Antibody Fv variants against a DUF551 domain-containing protein

Target, a DUF551 domain-containing protein: MSTWKTISSAPLDQVVMTKIDDVDGCRNEQKLIQTQRDPGCRRIWWFPDMSMYVYYQPTHWRPVGEGA

Starting Fv, numbered sequentially along each chain: VH: EVQLVESGGGLVQPGGSLRLSCAASGFSLSIYIMNWVRQAPGKGLEWVGEIVSYGDEITTHYAESVKGRFTISRDDSKNSLYLQMNSLKTEDTAVYYCARLGNYFDAKKRKRDGEEPWGQGTTVTVSS VL: DIVMTQTPLSLSVTPGQPASISCKSSQSLYEVKGITLFNWVLQKPGQSPQRLIYEASNRDSGVPDRFSGSGSGTDFTLKISRVEAEDVGVYYCMQFEYPITFGQGTKLEIK

Folding the sequences together gives this model.
Amino acid sequence: MSTWKTISSAPLDQVVMTKIDDVDGCRNEQKLIQTQRDPGCRRIWWFPDMSMYVYYQPTHWRPVGEGA
Amino acid sequence: EVQLVESGGGLVQPGGSLRLSCAASGFSLSIYIMNWVRQAPGKGLEWVGEIVSYGDEITTHYAESVKGRFTISRDDSKNSLYLQMNSLKTEDTAVYYCARLGNYFDAKKRKRDGEEPWGQGTTVTVSS
Amino acid sequence: DIVMTQTPLSLSVTPGQPASISCKSSQSLYEVKGITLFNWVLQKPGQSPQRLIYEASNRDSGVPDRFSGSGSGTDFTLKISRVEAEDVGVYYCMQFEYPITFGQGTKLEIK
């Protein structure tokens, strides 16, 4: 299994595995893609087909296919 | 039920300081972008700033009118958001709201109808 | 910062008549598959603000179908097909792609 990394290091425009792992435990493990239109704009996490975005921030990420 | 409750407003002299609190219930505020918004008497809404976590990295952004004077922080163990206001000016007189702004996708319903909670507001008056 | 400019700033409307509010952003807002991070917010007298329209054109839960939003890019419009007494309040446009900014507000009154 690949090591989970903090979300701050997640790449833009790349589908990655994400999760929430905080005081309430691990949840919302799913593939998402992060976009940022321009520097200073909000970073937005989307489902991979970019049909919908999520309102929360994942806490951790890992590359797809590295630890599944 | 999600809820936000502000507190800590009051009367303060120009140049003074005040700390506002916002207690969240029904959700964990650490994974959301949380905002402070203010409204001067008889005026419109003005965004004050936001706090967001990218894992261990906490990022804040501020309106130019408050940058350098106001600081947003949060205490995840208390599920609470804070606004530290320093070097207060008379133009900072306003009702201050905390809010979880943004649109919600409900994966179970596969549609957007999530809540957008605002607190009831707390009043700050900056006057000699 | 993105400046959101509303017109008019005040409306006085006879019940049953339409109303229209324009909001223009200083920069084109990002759109992906019809999704624009632009909302309309209503603050009724004595209340906290509450979301009315999300993503430019979608009514929030419980919002009557006489309200409609449209627009993209820099130009957005909120329309009320038949104004009712309960519609009084101040309407704000907002964007949240960048750090959030609001329009100046449009006060809707019944005459």
């Amino acid at each position: 299994m690949s090591t989970w990394k903090t979300i701050s290091s997640a790449p833009l425009d790349q589908v990655v595995m994400t999760k929430i792992d905080d005081v309430d435990g691990c949840r919302n493990e799913q593939k998402l893609i992060q976009t940022q239109r321009d520097p200073g704009c909000r970073r937005i996490w989307w489902f991979p087909d970019m049909s919908m975005y999520v309102y929360y921030q994942p806490t951790h990420w890992r590359p797809v296919g590295e630890g599944a | 039920e999600v809820q936000l409750v502000e507190s800590g407003g009051g009367l303060v002299q120009p140049g003074g300081s005040l700390r506002l609190s916002c207690a969240a219930s029904g959700f964990s505020l650490s994974i959301y972008i949380m905002n402070w918004v203010r409204q001067a008497p008889g005026k419109g809404l003005e965004w004050v700033g936001e706090i967001v976590s990218y894992g261990d990295e906490i990022t804040t952004h501020y309106a130019e009118s408050v940058k350098g004077r106001f600081t947003i922080s949060r205490d995840d163990s208390k599920n609470s958001l804070y606004l530290q206001m320093n070097s207060l000016k008379t133009e900072d007189t306003a009702v201050y709201y905390c809010a979880r702004l943004g649109n919600y996708f409900d994966a179970k319903k596969r549609k957007r109808d999530g809540e957008e909670p605002w607190g009831q507001g707390t009043t700050v008056t900056v006057s000699s | 910062d993105i400046v959101m400019t509303q017109t008019p700033l005040s409306l006085s409307v006879t019940p049953g008549q339409p109303a229209s509010i324009s909001c223009k952003s200083s920069q084109s807002l990002y759109e992906v598959k019809g999704i624009t991070l632009f909302n309309w917010v209503l603050q009724k007298p004595g209340q906290s603000p509450q979301r009315l329209i999300y993503e430019a054109s979608n009514r929030d839960s419980g919002v009557p179908d006489r309200f409609s939003g449209s627009g993209s890019g820099t130009d957005f419009t909120l329309k009320i097909s038949r104004v009712e007494a309960e519609d009084v309040g101040v309407y704000y446009c907002m964007q949240f792609e960048y750090p959030i900014t609001f329009g100046q507000g449009t006060k809707l009154e019944i005459k």

Every structure and every effect on binding reported here comes from computation, with nothing measured experimentally.

1. According to the structural model, VL S28M leaves binding about the same. VL Ser28 hydrogen-bonds to target Arg37 through its backbone, and methionine keeps that bond, which probably explains why the side chain matters little. The starting design remains the running best.

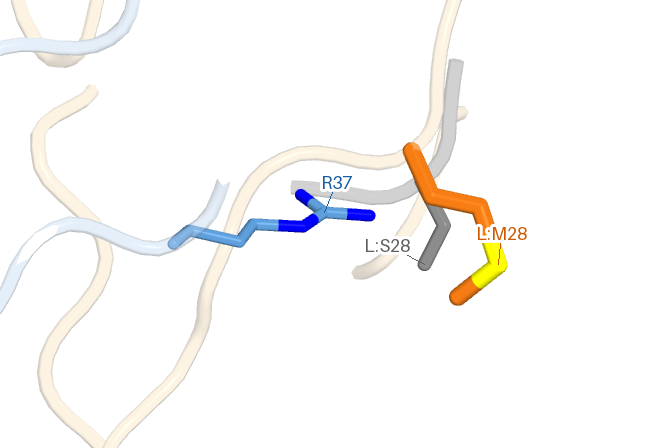
VL S28M beside target Arg37, with the old side chain gray, the new one orange and target residues blue. The close-ups each come from a single predicted structure, whose polar contacts are dashed; the text follows the consensus of the predictions, so the two can differ.

2. Predicted consequence of VH I33Y: strengthened binding. In CDR-H1, isoleucine rests against target Arg42. Tyrosine keeps that contact, reaches target Gln57 and hydrogen-bonds to the backbone of target Arg43, while VH Val52 loses its packing against Gln57. The longer, hydroxyl-tipped ring seems to suit this polar patch. This mutant becomes the running best.

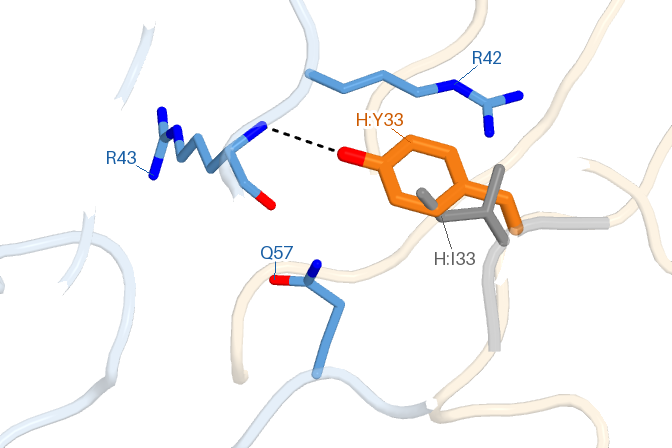
VH I33Y with target Arg42, Arg43 and Gln57.

3. After VH S28R, the binder is predicted to bind tighter. The CDR-H1 serine only grazes target Asp22 and Asp24, whereas arginine lies against target Val23 and forms a salt bridge with Asp24. A long, positive side chain plausibly complements this acidic loop. The change is carried forward.

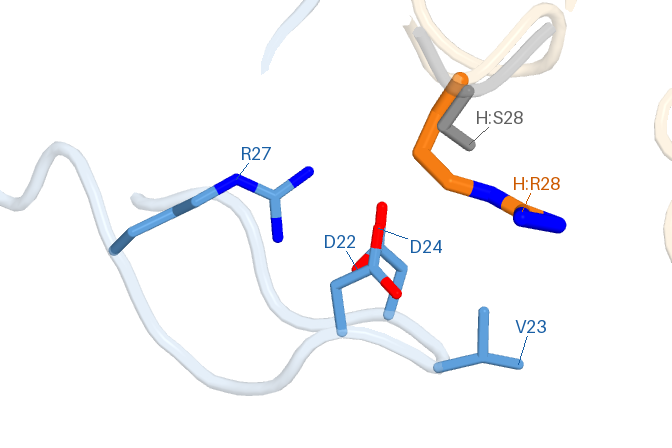
VH S28R with target Asp22, Val23, Asp24 and Arg27.

4. Here VH F105Q keeps modelled binding steady. Glutamine leans on target Met52 as the CDR-H3 phenylalanine does, so that contact appears not to need a ring. Elsewhere, VH Arg110 meets target Phe47 and the VL Phe96 backbone hydrogen-bonds to target Arg42, without net benefit. The running best keeps phenylalanine.

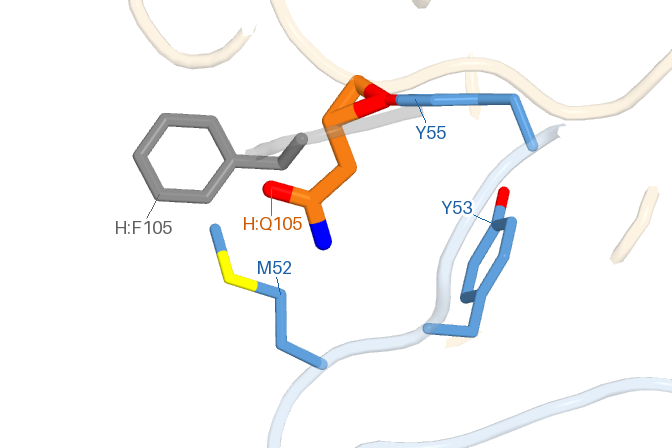
VH F105Q with target Met52, Tyr53 and Tyr55.

5. For VH F105S with VH D113I, the computed shift in binding is negligible. Serine trades packing against target Met52 for glancing contacts around it, and VH position 113 has no lasting contact as either residue. The Met52 packing seems dispensable in this background. Neither change is kept.

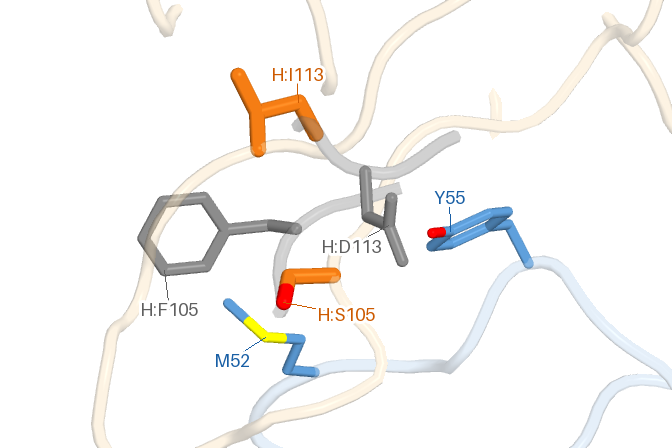
VH F105S and VH D113I with target Met52 and Tyr55.

6. For the VH G55L mutant, predicted affinity declines sharply. The CDR-H2 glycine skims target Thr6, Ile7, Pro58 and Thr59, while leucine presses against target His60. VH Tyr54 moves from target Arg43 to Ile7, and VH Val52 meets target Gln57. The added bulk may displace a closely fitted loop, outweighing the new contacts. Glycine stays.

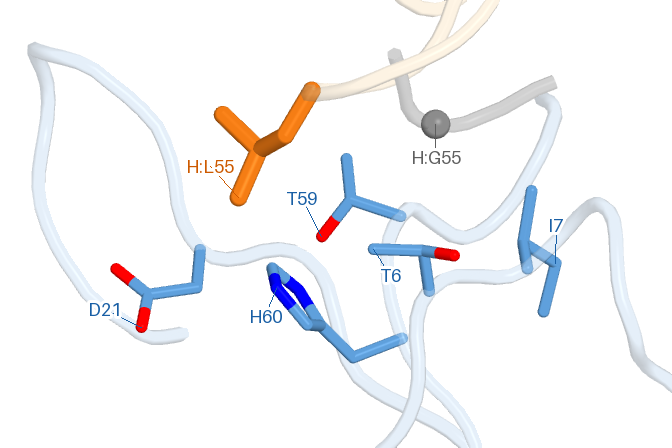
VH G55L with target Thr6, Ile7, Asp21, Thr59 and His60.

7. According to the structural model, VH E57Q with VL E55F decreases binding. VH position 57 touches target Ser8 either way. In CDR-L2, phenylalanine still contacts target Tyr53 but cannot make the glutamate's hydrogen bond to it. That loss is a plausible cause, despite a bond gained between the VL Phe96 backbone and target Arg42, but neither change is tested alone. Both are dropped.

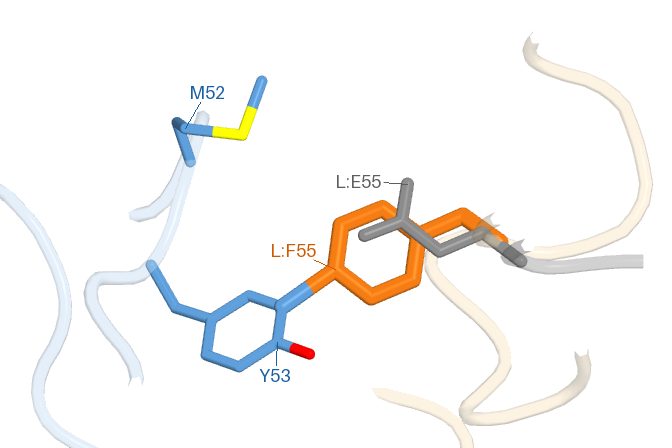
VL E55F with target Met52 and Tyr53.

8. Predicted consequence of VH D113S: preserved binding. Neither aspartate nor serine holds a contact with the target from this CDR-H3 position, consistent with its tolerance of isoleucine in mutant 5. VL Ile100 gains a contact with target Arg42, to no evident effect. The running best is unchanged.

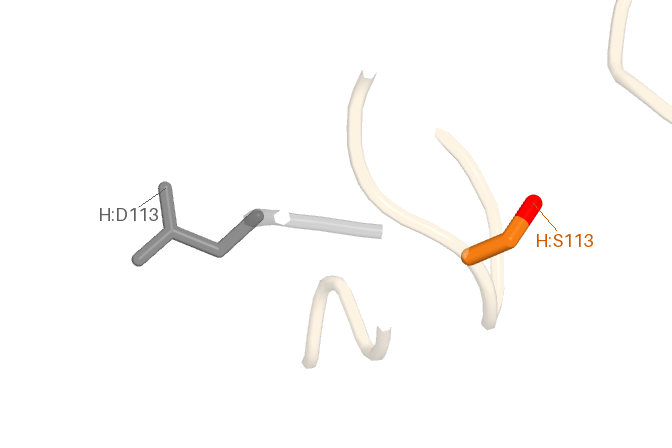
VH D113S, with the old binder overlaid on the new pose and no target residue near enough to draw.

9. After VH Y104K, the binder is expected to bind tighter. Tyrosine sits against target Tyr55, whereas lysine has no stable partner, so its own contacts do not explain the gain. Other CDR-H3 residues pick up packing: VH Asn103 with target Tyr55, VH Phe105 with target Tyr56, and VH Arg110 with target Phe47. The loop may settle better without the ring. This mutant becomes the running best.

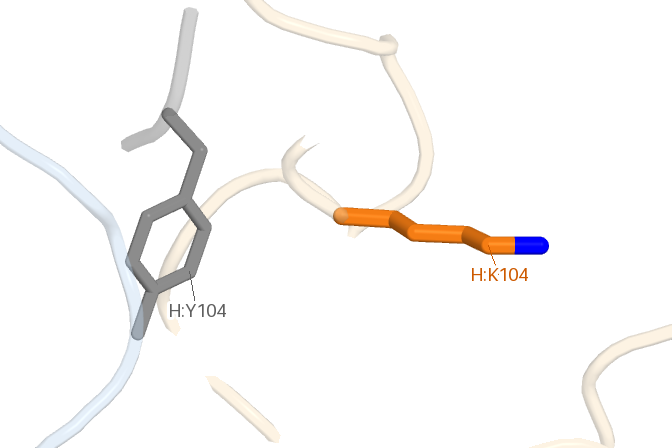
VH Y104K, with the old binder overlaid on the new pose and no target residue near enough to draw.

10. Here VH S53F greatly lowers predicted binding. Serine brushes target Gln57, and phenylalanine finds no lasting contact. VH Tyr54 leaves Gln57, and target Tyr55 loses both its contact with VH Asn103 and its hydrogen bond from VH Arg112. New packing of VH Tyr54 against target Ile7 and VH Arg110 against target Met52 does not compensate. A large ring in CDR-H2 perhaps shifts the wider interface. Serine stays.

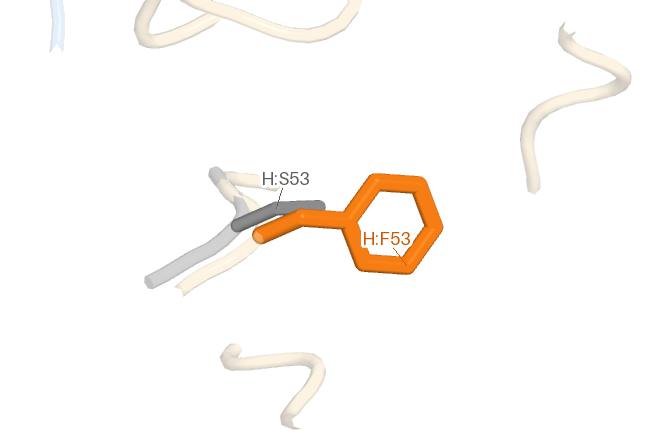
VH S53F, with no target residue near enough to draw.

11. For VL Y30W with VL Y98R, the computed direction of binding is upward. In CDR-L1, tryptophan replaces a hydrogen bond to target Thr35 with packing and stays against target Arg37. In CDR-L3, arginine keeps the contact with target Cys41, adds a salt bridge to target Asp38 and hydrogen-bonds through its backbone to target Arg42. Charge pairing and the broader ring could each help, and their shares cannot be separated. Both are carried forward.

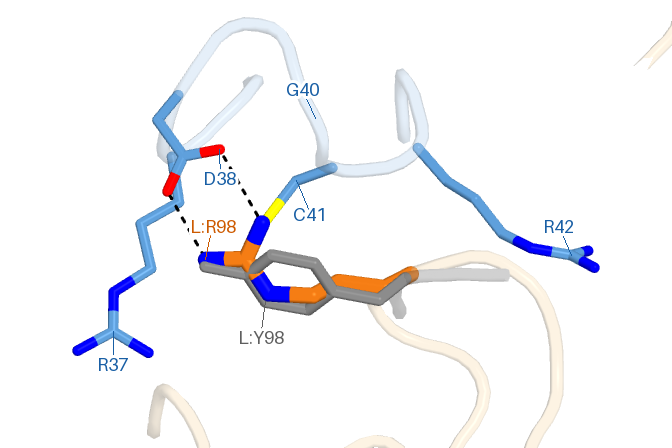
VL Y98R with target Arg37, Asp38, Gly40, Cys41 and Arg42.

12. For the VH V52H mutant, modelled affinity declines. Valine lightly touches target Gln57, and histidine makes no persistent contact. VH Tyr54 gains hydrogen bonds to target Arg43 and the target Ser8 backbone but leaves Gln57, while VH Glu57 comes off Ser8. A larger residue again seems to rearrange CDR-H2 unfavorably. The running best keeps valine.

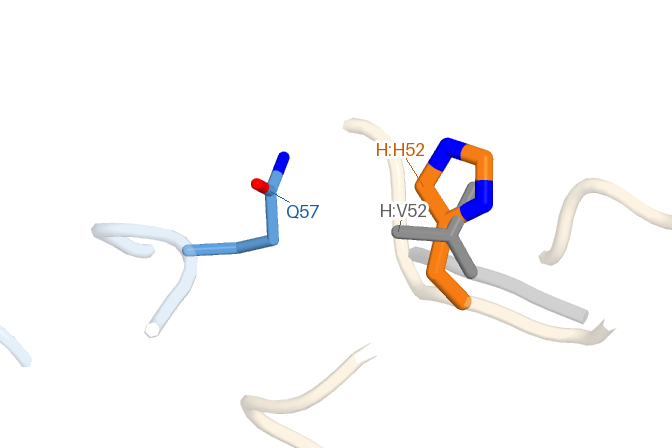
VH V52H with target Gln57.

13. According to the structural model, VH I31F decreases binding by a large margin. Both residues contact target Ile20 and share a backbone-to-backbone hydrogen bond with target Gln57. Phenylalanine, however, gives up target Tyr56 and lies against target Asp22 and Arg27. Exchanging a hydrophobic fit for charged neighbors probably accounts for the cost. Isoleucine stays.

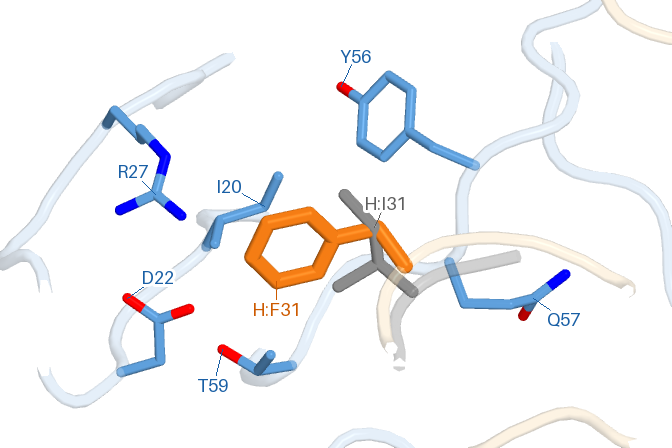
VH I31F with target Ile20, Asp22, Arg27, Tyr56, Gln57 and Thr59.

14. Predicted consequence of VH Y54M: essentially preserved binding. Tyrosine contacts target Ser8, Arg43 and Gln57, while methionine retains only Ser8. This suggests that the rest of the packing adds little, and that lost VH Tyr54 contacts alone may not explain mutants 6, 10 and 12. The change is not kept.

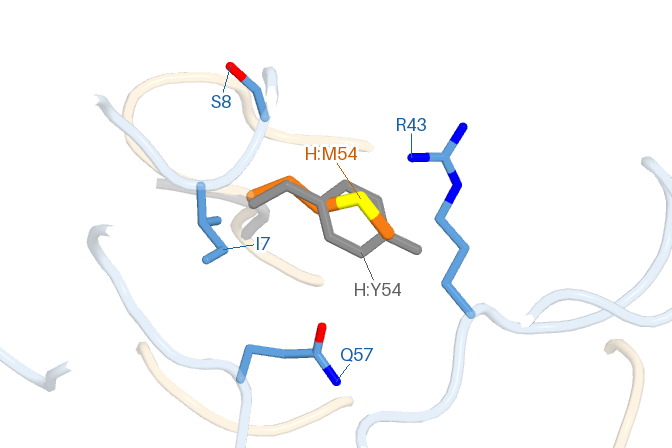
VH Y54M with target Ile7, Ser8, Arg43 and Gln57.

15. After VH Y32I with VL E97T, the binder is predicted to bind far more loosely. Isoleucine preserves the tyrosine's contacts with target Tyr55 and Tyr56. Threonine loses the glutamate's salt bridge to target Arg37 and its backbone pairing with target Arg42. VH Asn35 gains a hydrogen bond to Arg42 and VL Trp30 reaches target Ile44, without making up the difference. Losing the CDR-L3 anchor is a likely cause, though the VH change may contribute. Both are dropped.

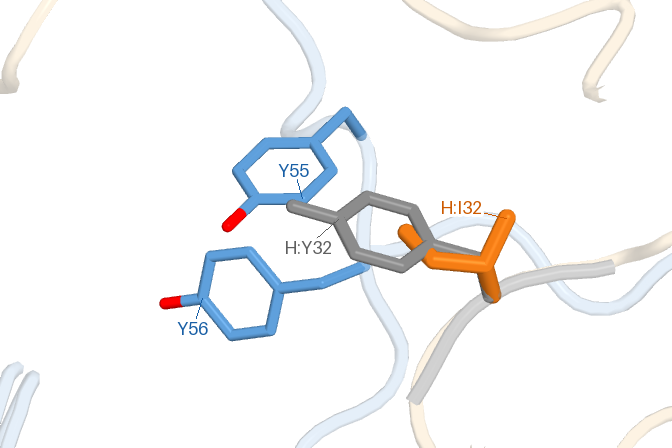
VH Y32I with target Tyr55 and Tyr56.

16. Here VH Y32L with VH S53Q lowers computed binding. Leucine still rests against target Tyr55 and Tyr56, glutamine grazes target Gln57 as serine does, and VH Asp56 gains a hydrogen bond to target Ser8. These contacts do not explain the decline. Either a lost ring at VH position 32 or extra bulk at VH position 53 would fit the earlier mutants. The running best stands.

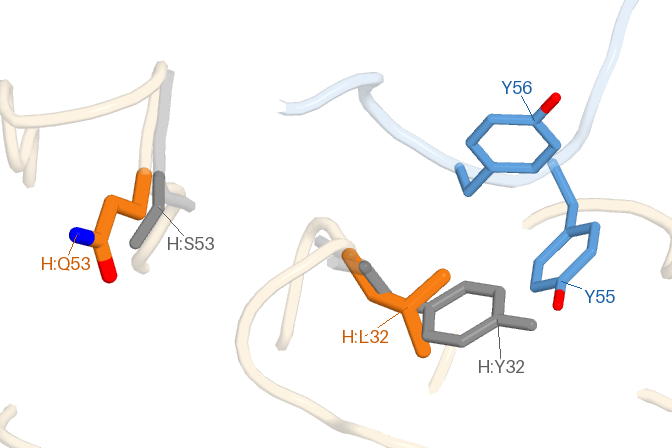
VH Y32L and VH S53Q with target Tyr55 and Tyr56.

17. For VH L101G with VL P99L, predicted binding moves in no clear direction. VH Leu101 skims target Arg42 and Tyr55, and glycine skims only Tyr55. VL Pro99 brushes target Gly40 and Arg42, while leucine holds no contact there. Such marginal contacts are presumably cheap to lose. Neither change is kept.

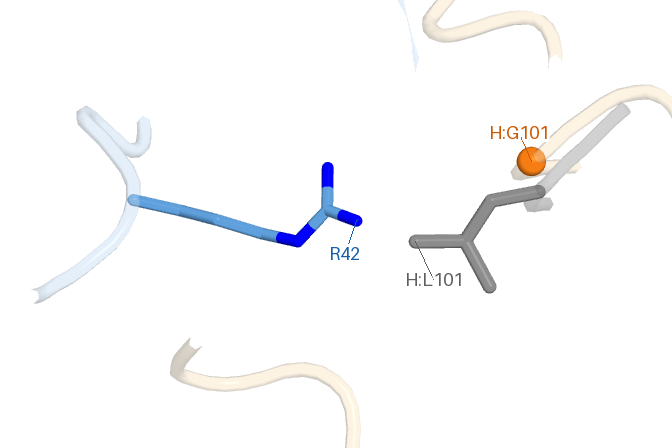
VH L101G with target Arg42.

The overall best is mutant 11, which carries VH S28R, I33Y and Y104K with VL Y30W and Y98R, and is predicted to bind far better than the starting design.

Its sequence: VH: EVQLVESGGGLVQPGGSLRLSCAASGFRLSIYYMNWVRQAPGKGLEWVGEIVSYGDEITTHYAESVKGRFTISRDDSKNSLYLQMNSLKTEDTAVYYCARLGNKFDAKKRKRDGEEPWGQGTTVTVSS VL: DIVMTQTPLSLSVTPGQPASISCKSSQSLWEVKGITLFNWVLQKPGQSPQRLIYEASNRDSGVPDRFSGSGSGTDFTLKISRVEAEDVGVYYCMQFERPITFGQGTKLEIK

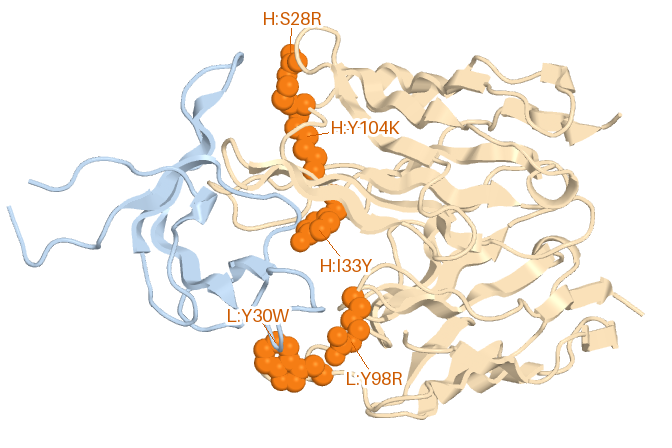
The whole final complex, with the target pale blue, the binder pale orange and side chains that differ from the start as orange spheres.

The predictions favor a binder that matches the charges on this target's loops. In the confidently modelled final interface, VH Arg28 and VL Arg98 pair with target Asp24 and Asp38, while VL Glu97 and VH Glu50 pair with target Arg37 and Arg42. Of these, only VH Arg28 is tested alone. Hydrogen-bonding side chains also appear useful: tyrosine at VH position 33 for the target Arg43 backbone, and probably glutamate at VL position 55 for target Tyr53.

For packing, the predictions favor a branched aliphatic residue at VH position 31 against target Ile20 and Tyr56, and possibly aromatic rings at VH position 32 and VL position 30. CDR-H3 is more permissive, and lysine serves better than tyrosine at VH position 104. The changes to avoid are phenylalanine at VH position 31, added bulk at VH positions 52, 53 and 55 and, on the evidence of paired changes, removal of the glutamates at VL positions 55 and 97.